# Designing a minibinder against a Kyanoviridae virion structural protein

The target was a virion structural protein from Kyanoviridae.

Target sequence: MAITPLNVFRTIRHQVTTSTVGVYTAPANVASIVLGAYAANVSTGIATVTASHYRGTDGLGEIAVVNNIKIPTNDTLSMIDGKLILETDDEFRISASADSTVELTLNILETAKQ

Starting binder: YSGTITLYFYDDYEDGDFARILAQHARALWRAMRRASPSEWRRVYRREARRFDAAARSFGTRARRRAMRRTFEDIFEAVVLLLRREQ

Predicted structure:
């Protein structure tokens, strides 16, 4: 019988663009807990970042986690204070003011729902 | 699940050195914390974080190193959550 892992720590890394991208979609059958979301400005100027929680089933769609927030050059913004819980098919979405400015690190624990 | 709690580490993007360093030190942290009492967990974390920092010294810019260190802190939180569920 195959062993199915029940506890996965997942780091998603993404080069952010001006287009909004859902970089993580919560799978069924696990609790998805975003433990950290960090936007690093690796460019030489100020960049801004927008991140949202998308849920297609509650009538609200996208709800901002951060909206057009400024990040100084060579600095890293922690976009979440505490934990963000994603239900099945929820997405974490992100965009930046310019290509090649912001790198996302998204840390998620996928664990048993109970 | 399998009757044991196992923490697996994944990196969904192409940085093998980041994933390798992270997974190696995260596994060491997990093993050390499982053997320690809750009162010792912060001390164990501080020791493993110093080792992680040393291994990651040559990685990227300051901004990227901050993200790596924040990730190791998040791993500590994940381990705490999982170990408390075993009690």
């Amino acid at each position: 019988m195959a062993i199915t892992p029940l506890n996965v720590f997942r780091t998603i890394r993404h080069q952010v663009t001006t287009s909004t991208v859902g970089v993580y979609t919560a799978p069924a059958n696990v609790a998805s807990i975003v433990l950290g979301a960090y936007a690093a400005n690796v460019s030489t100027g100020i960049a801004t970042v927008t991140a949202s929680h998308y849920r297609g089933t509650d009538g609200l769609g996208e709800i901002a986690v951060v909206n057009n927030i400024k990040i100084p050059t060579n600095d890293t913004l922690s976009m979440i204070d505490g934990k963000l819980i994603l239900e099945t098919d929820d997405e974490f979405r992100i965009s930046a003011s310019a290509d090649s400015t912001v790198e996302l690190t998204l840390n998620i624990l996928e664990t048993a729902k109970q | 699940y399998s009757g044991t709690i196992t923490l697996y580490f994944y990196d969904d993007y192409e940085d093998g050195d980041f994933a390798r360093i992270l997974a190696q030190h995260a596994r060491a942290l997990w093993r050390a914390m499982r053997r320690a009492s809750p009162s010792e967990w912060r001390r164990v974390y501080r020791r493993e974080a110093r080792r992680f920092d040393a291994a990651a010294r040559s990685f990227g810019t300051r901004a990227r190193r901050r993200a790596m260190r924040r990730t190791f802190e998040d791993i500590f939180e994940a381990v705490v959550l999982l170990l408390r569920r075993e009690q």

All structures and effects described here come from computational predictions of the interface, not from measurements.

## Helix 3 and the strand end

Round 1 made two mutations in the binder's helix 3, D74->P and L82->F. D74 had touched target F9 and L35 and hydrogen-bonded to Y38 and N107, while L82 had rested on target N7 and L109. Computed binding fell sharply, and the model could not place the binder reliably. Proline probably disrupted the helix, though its effect was not isolated.

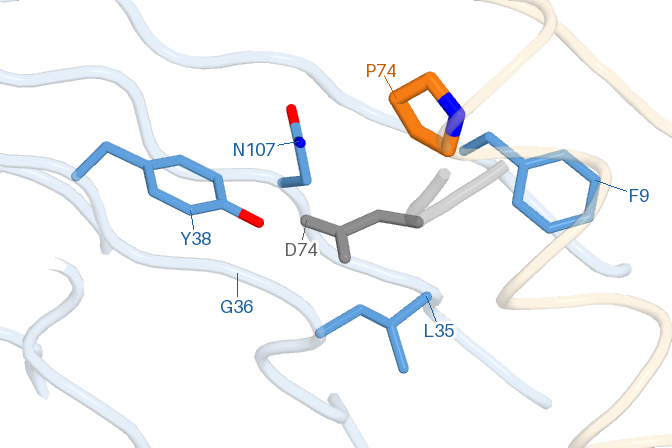
D74->P, with the old side chain gray, the new one orange, and target F9, L35, Y38 and N107 blue. Throughout, dashed lines are the polar contacts of just the one model drawn; some don't hold up in repeat predictions, and the text doesn't count them.

Round 2 paired D74->N with L81->Y, replacing a leucine that had grazed target L35, K83 and L109. The variant scored level with the parent sequence, the best design so far, and was not kept. N74 preserved the aspartate's hydrogen bonds, suggesting that these mattered more than charge, and Y81 lay against target I33 and L109.

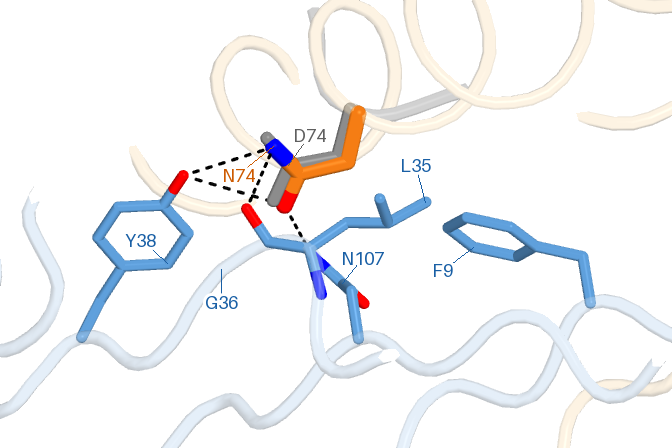
D74->N among target F9, L35, G36, Y38 and N107.

Round 3 combined D12->S, R62->M and L81->N. D12 had contacted target I12, and R62 had bonded to the backbone of target N74. This design came out behind in the prediction. N81 touched target L109, but S12 and M62 made only faint contacts, and binder Y10 and R85 lost hydrogen bonds to the target. Any of these losses could have contributed.

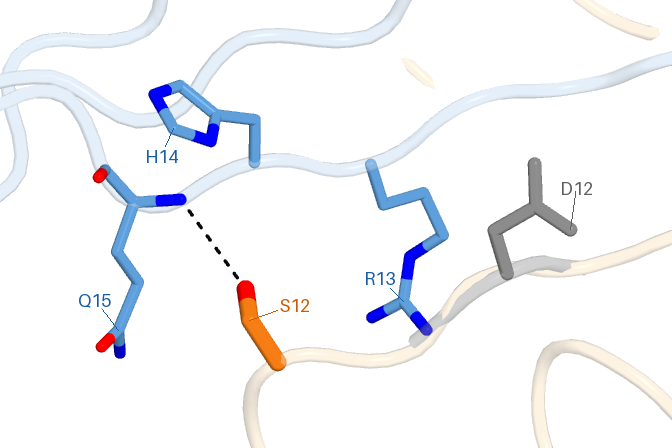
D12->S near target R13, H14 and Q15, with the old binder overlaid on the new pose.

Round 4 introduced Y13->G and R85->A. Y13 had leaned on target R13 and H14, and R85 had hydrogen-bonded to target T111. By the model, the variant was less likely to bind. Neither small replacement held a lasting contact, although the cost could not be assigned to either alone.

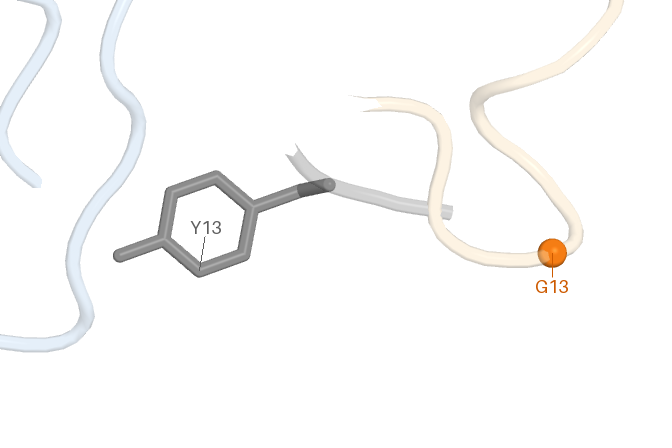
Y13->G, with the old binder overlaid on the new pose.

Round 5 tested A63->V and A67->V. A63 had touched target N74 and bonded through its backbone to target T76, while A67 had scarcely reached target T105. Computed binding went up, and this became the parent sequence. V63 still touched target N74, V67 sat against target Y38 and T105, and binder R66 traded a salt bridge with target D75 for a hydrogen bond to T76. Valine's extra methyl groups may have filled space that alanine left empty.

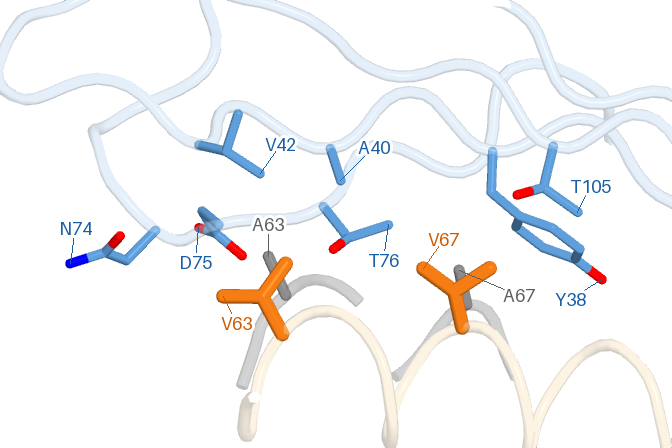
A63->V and A67->V beside target Y38, N74, T76 and T105.

## The paired strands and neighbouring helix face

Round 6 brought together Y10->F, R64->Q and E77->Q. Y10 had touched target V8 and R10 and paired with the backbone of F9; R64 and E77 had formed salt bridges with target E103 and K83. Computed binding hardly moved, so the parent sequence stayed. F10 met target T11 and R13, while neither glutamine held a contact, suggesting that both bridges were dispensable.

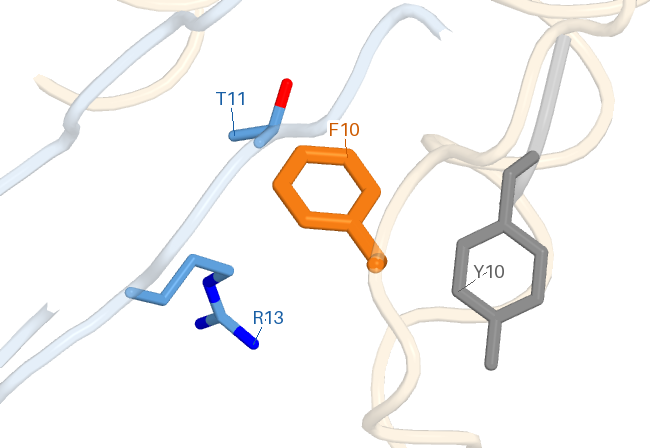
Y10->F near target T11 and R13, with the old binder overlaid on the new pose.

In round 7, the mutations were L7->F, A78->D and L81->H. L7 had contacted target N7, A78 target F9 and L109, and L81 target K83 and L109. The variant scored far below the parent sequence. F7 now touched target F9, H81 only brushed target L109, and D78 remained against both hydrophobic residues. Burying a carboxylate without a polar partner is costly, making D78 the likeliest of the three causes.

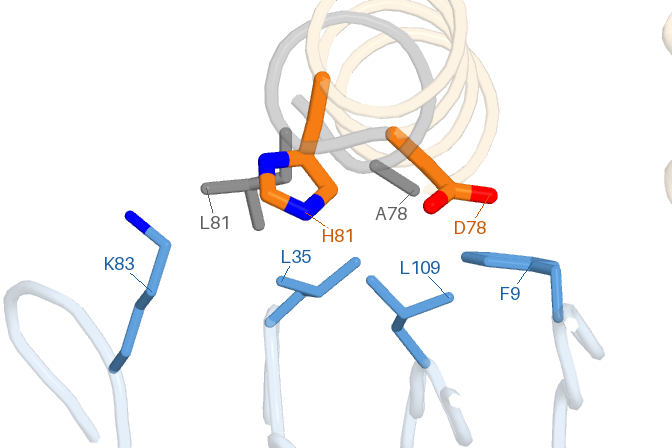
A78->D and L81->H with target F9, L35, K83 and L109.

Round 8 joined Y8->T with Y13->G. Y8 had touched target L6 and paired with the backbone of N7 and F9, while Y13 had rested on target T11 and R13. The prediction was essentially unchanged, and neither mutation was adopted. G13 held no contact, but T8 made backbone bonds to target F9 and T11, so strand pairing apparently did not need the ring.

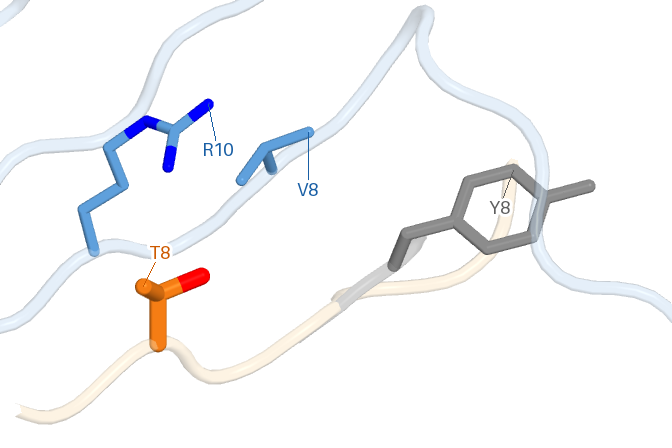
Y8->T near target V8 and R10, with the old binder overlaid on the new pose.

Round 9 coupled the same Y13->G with D11->T, at a position then lacking a stable target contact. The design came out ahead in the prediction and became the parent sequence. Binder T11 settled against target T11, and G13 grazed target R13. Binder D12 gained a salt bridge with target R10 and a backbone bond to target T11. Threonine favors strands and may have helped extend the pairing, especially as Y13->G had brought no gain with other partners.

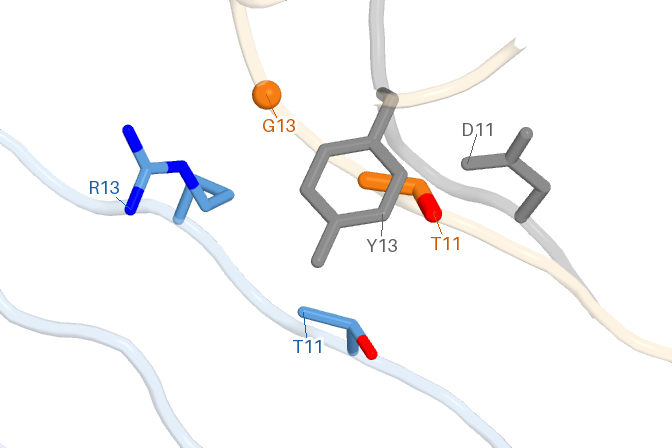
D11->T and Y13->G near target T11 and R13, with the old binder overlaid on the new pose.

Round 10 tried Y8->L and L81->I. Y8 had paired with target N7 and F9, and L81 had touched target K83 and L109. The variant scored about even and was set aside. L8 kept the backbone bonds and touched target L6, while I81 retained target L109, so the important contacts probably survived.

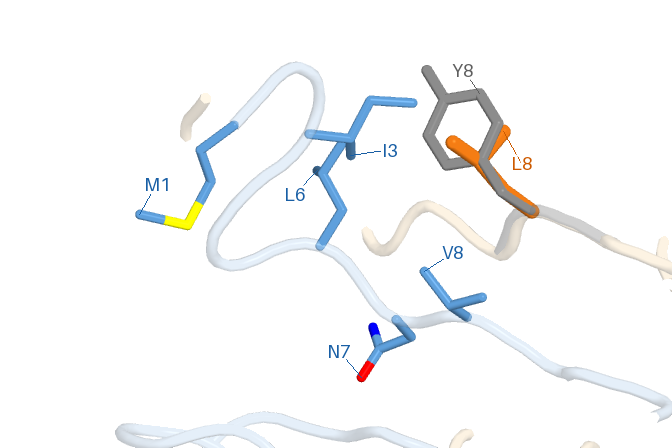
Y8->L beside target L6, N7 and V8.

Round 11 made L7->A and V67->L. L7 had lain on target N7 and V8, and V67 on target Y38 and T105. Computed binding went down. A7 hardly reached target N7, L67 lost target T105, and binder D12 lost a backbone bond to target R13. Poorer packing at either mutated site could explain the decline.

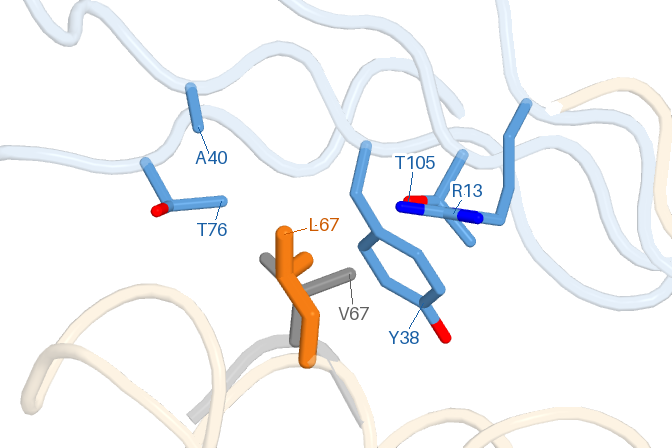
V67->L among target Y38, A40, T76 and T105.

Round 12 revisited that valine with V67->R and added L82->D, where leucine had contacted target N7 and L109. By the model, this variant was far less likely to bind, and no dependable arrangement of the complex emerged. Both mutations put charge where nonpolar side chains had fitted, a plausible reason for the loss.

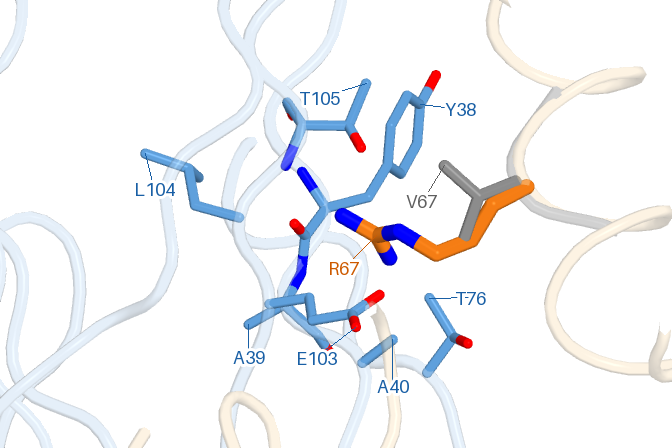
V67->R near target Y38, A40, E103 and T105, with the variant overlaid on the earlier design's pose.

## Side chains along strand 1

Round 13 combined T4->H, Y8->T and D12->E. T4 had lacked a lasting contact, and Y8 had paired with target N7 and F9. D12 had formed a salt bridge with target R10 and backbone bonds with target T11 and R13. The variant scored above the parent sequence and replaced it. H4 brushed target T4, T8 and E12 preserved the backbone pairing, and E12 lay against target I12 without the salt bridge. Glutamate's longer reach or threonine's strand preference may have helped, but no mutation was tested alone.

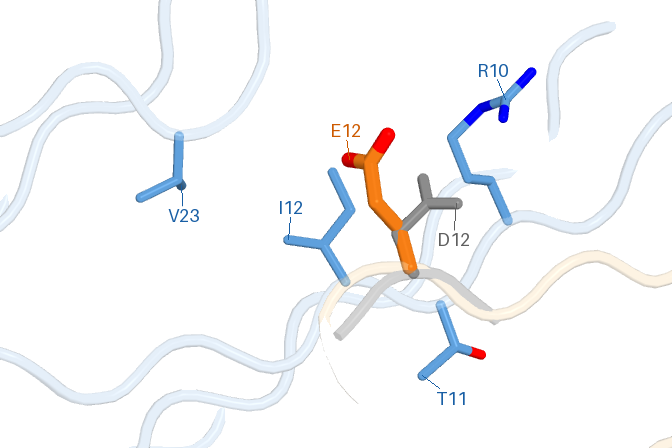
D12->E with target R10, T11, I12 and V23.

Round 14 tested Y10->K and L81->I. Y10 had paired with target F9 and T11 and leaned on R10, while L81 had touched target K83. Computed binding held steady, and the parent sequence remained. K10 touched target V8, and I81 met target L109. The intact backbone bonds of K10 apparently mattered more than its nearness to the positive target R10.

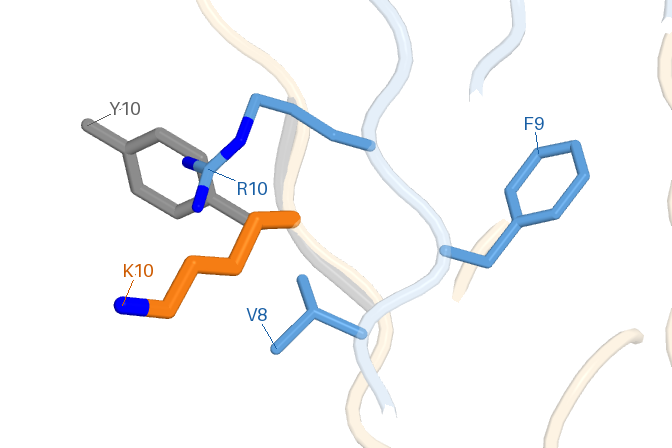
Y10->K beside target V8, F9 and R10.

Round 15 repeated Y10->K and L81->I and added D17->E, at a helix 1 position with no persistent target contact. The prediction showed no advantage or penalty. K10 and I81 behaved as before, and E17 also stayed free of the target, which probably explains its small effect.

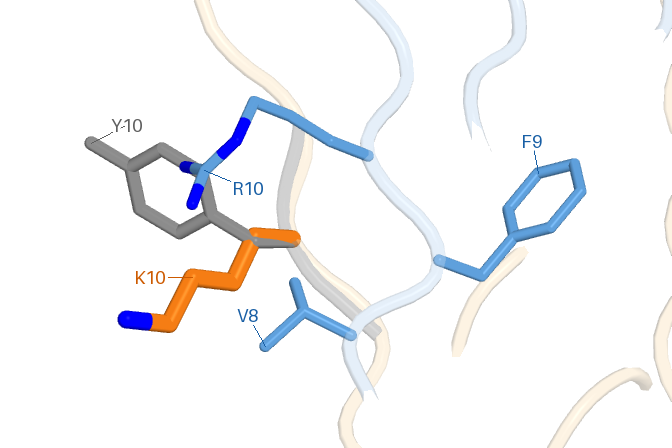
Y10->K with target V8, F9 and R10.

Round 16 paired Y10->K with R57->A, changing a helix 2 residue that had not engaged the target. This variant also tied with the parent sequence in the prediction. K10 again kept its backbone bonds and A57 held no contact, suggesting that the interface was little disturbed.

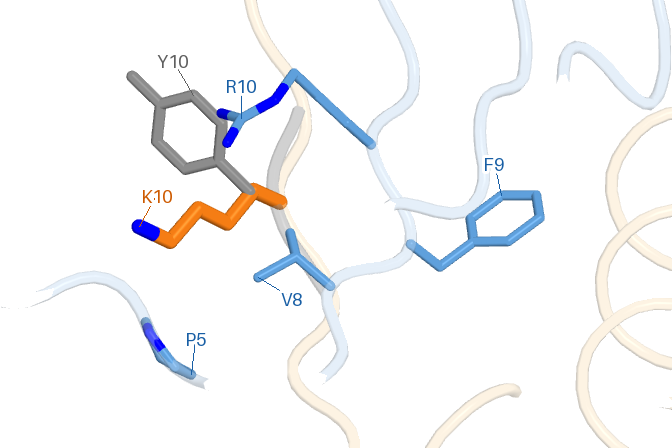
Y10->K near target P5, V8, F9 and R10.

Round 17 introduced Y10->E at the same strand position, together with R85->A. R85 had hydrogen-bonded to target T111 and A112 and touched Q114. Computed binding stayed about the same, and the parent sequence was retained. E10 formed a salt bridge with target R10, while A85 lost the arginine's contacts. The changes may have cancelled, or each may have mattered little.

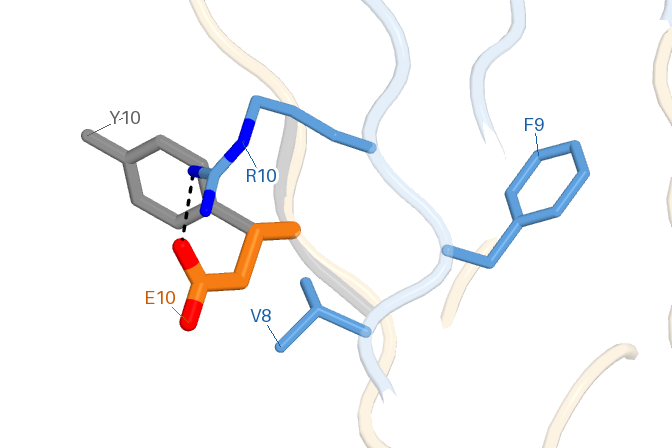
Y10->E beside target V8, F9 and R10.

## The whole interface

The best design came from round 13 and scored far above the starting binder in the prediction. It carried T4->H, Y8->T, D11->T, D12->E, Y13->G, A63->V and A67->V.

Final binder: YSGHITLTFYTEGEDGDFARILAQHARALWRAMRRASPSEWRRVYRREARRFDAAARSFGTRVRRRVMRRTFEDIFEAVVLLLRREQ

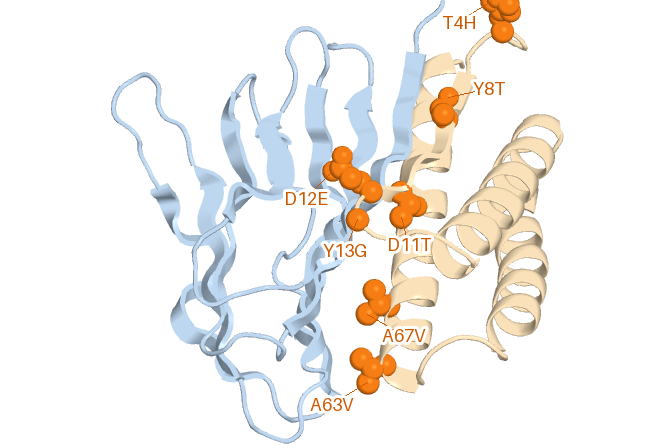
The final complex, with the target pale blue, the binder pale orange and side chains that differ from the start as orange spheres.

The predictions favored a binder strand, positions 6 to 12, whose backbone paired with the target from N7 to R13. The best version had leucine at 7, threonines at 8 and 11, and glutamate at 12 against target I12. Positions 8 and 10 tolerated varied side chains, including either charge at 10.

On helix 3, the predictions favored valines at 63 and 67, facing target N74 and T105, and aspartate or asparagine at 74, hydrogen-bonding to target Y38 and N107. Small, nonpolar A78 covered target F9 and L109, and L82 met target N7 and L109. Salt bridges from binder positions 64 and 77 appeared optional.

The changes to avoid, each inferred from combined mutations, were proline at 74, charge at 67, 78 or 82, and possibly alanine at 7 or leucine at 67.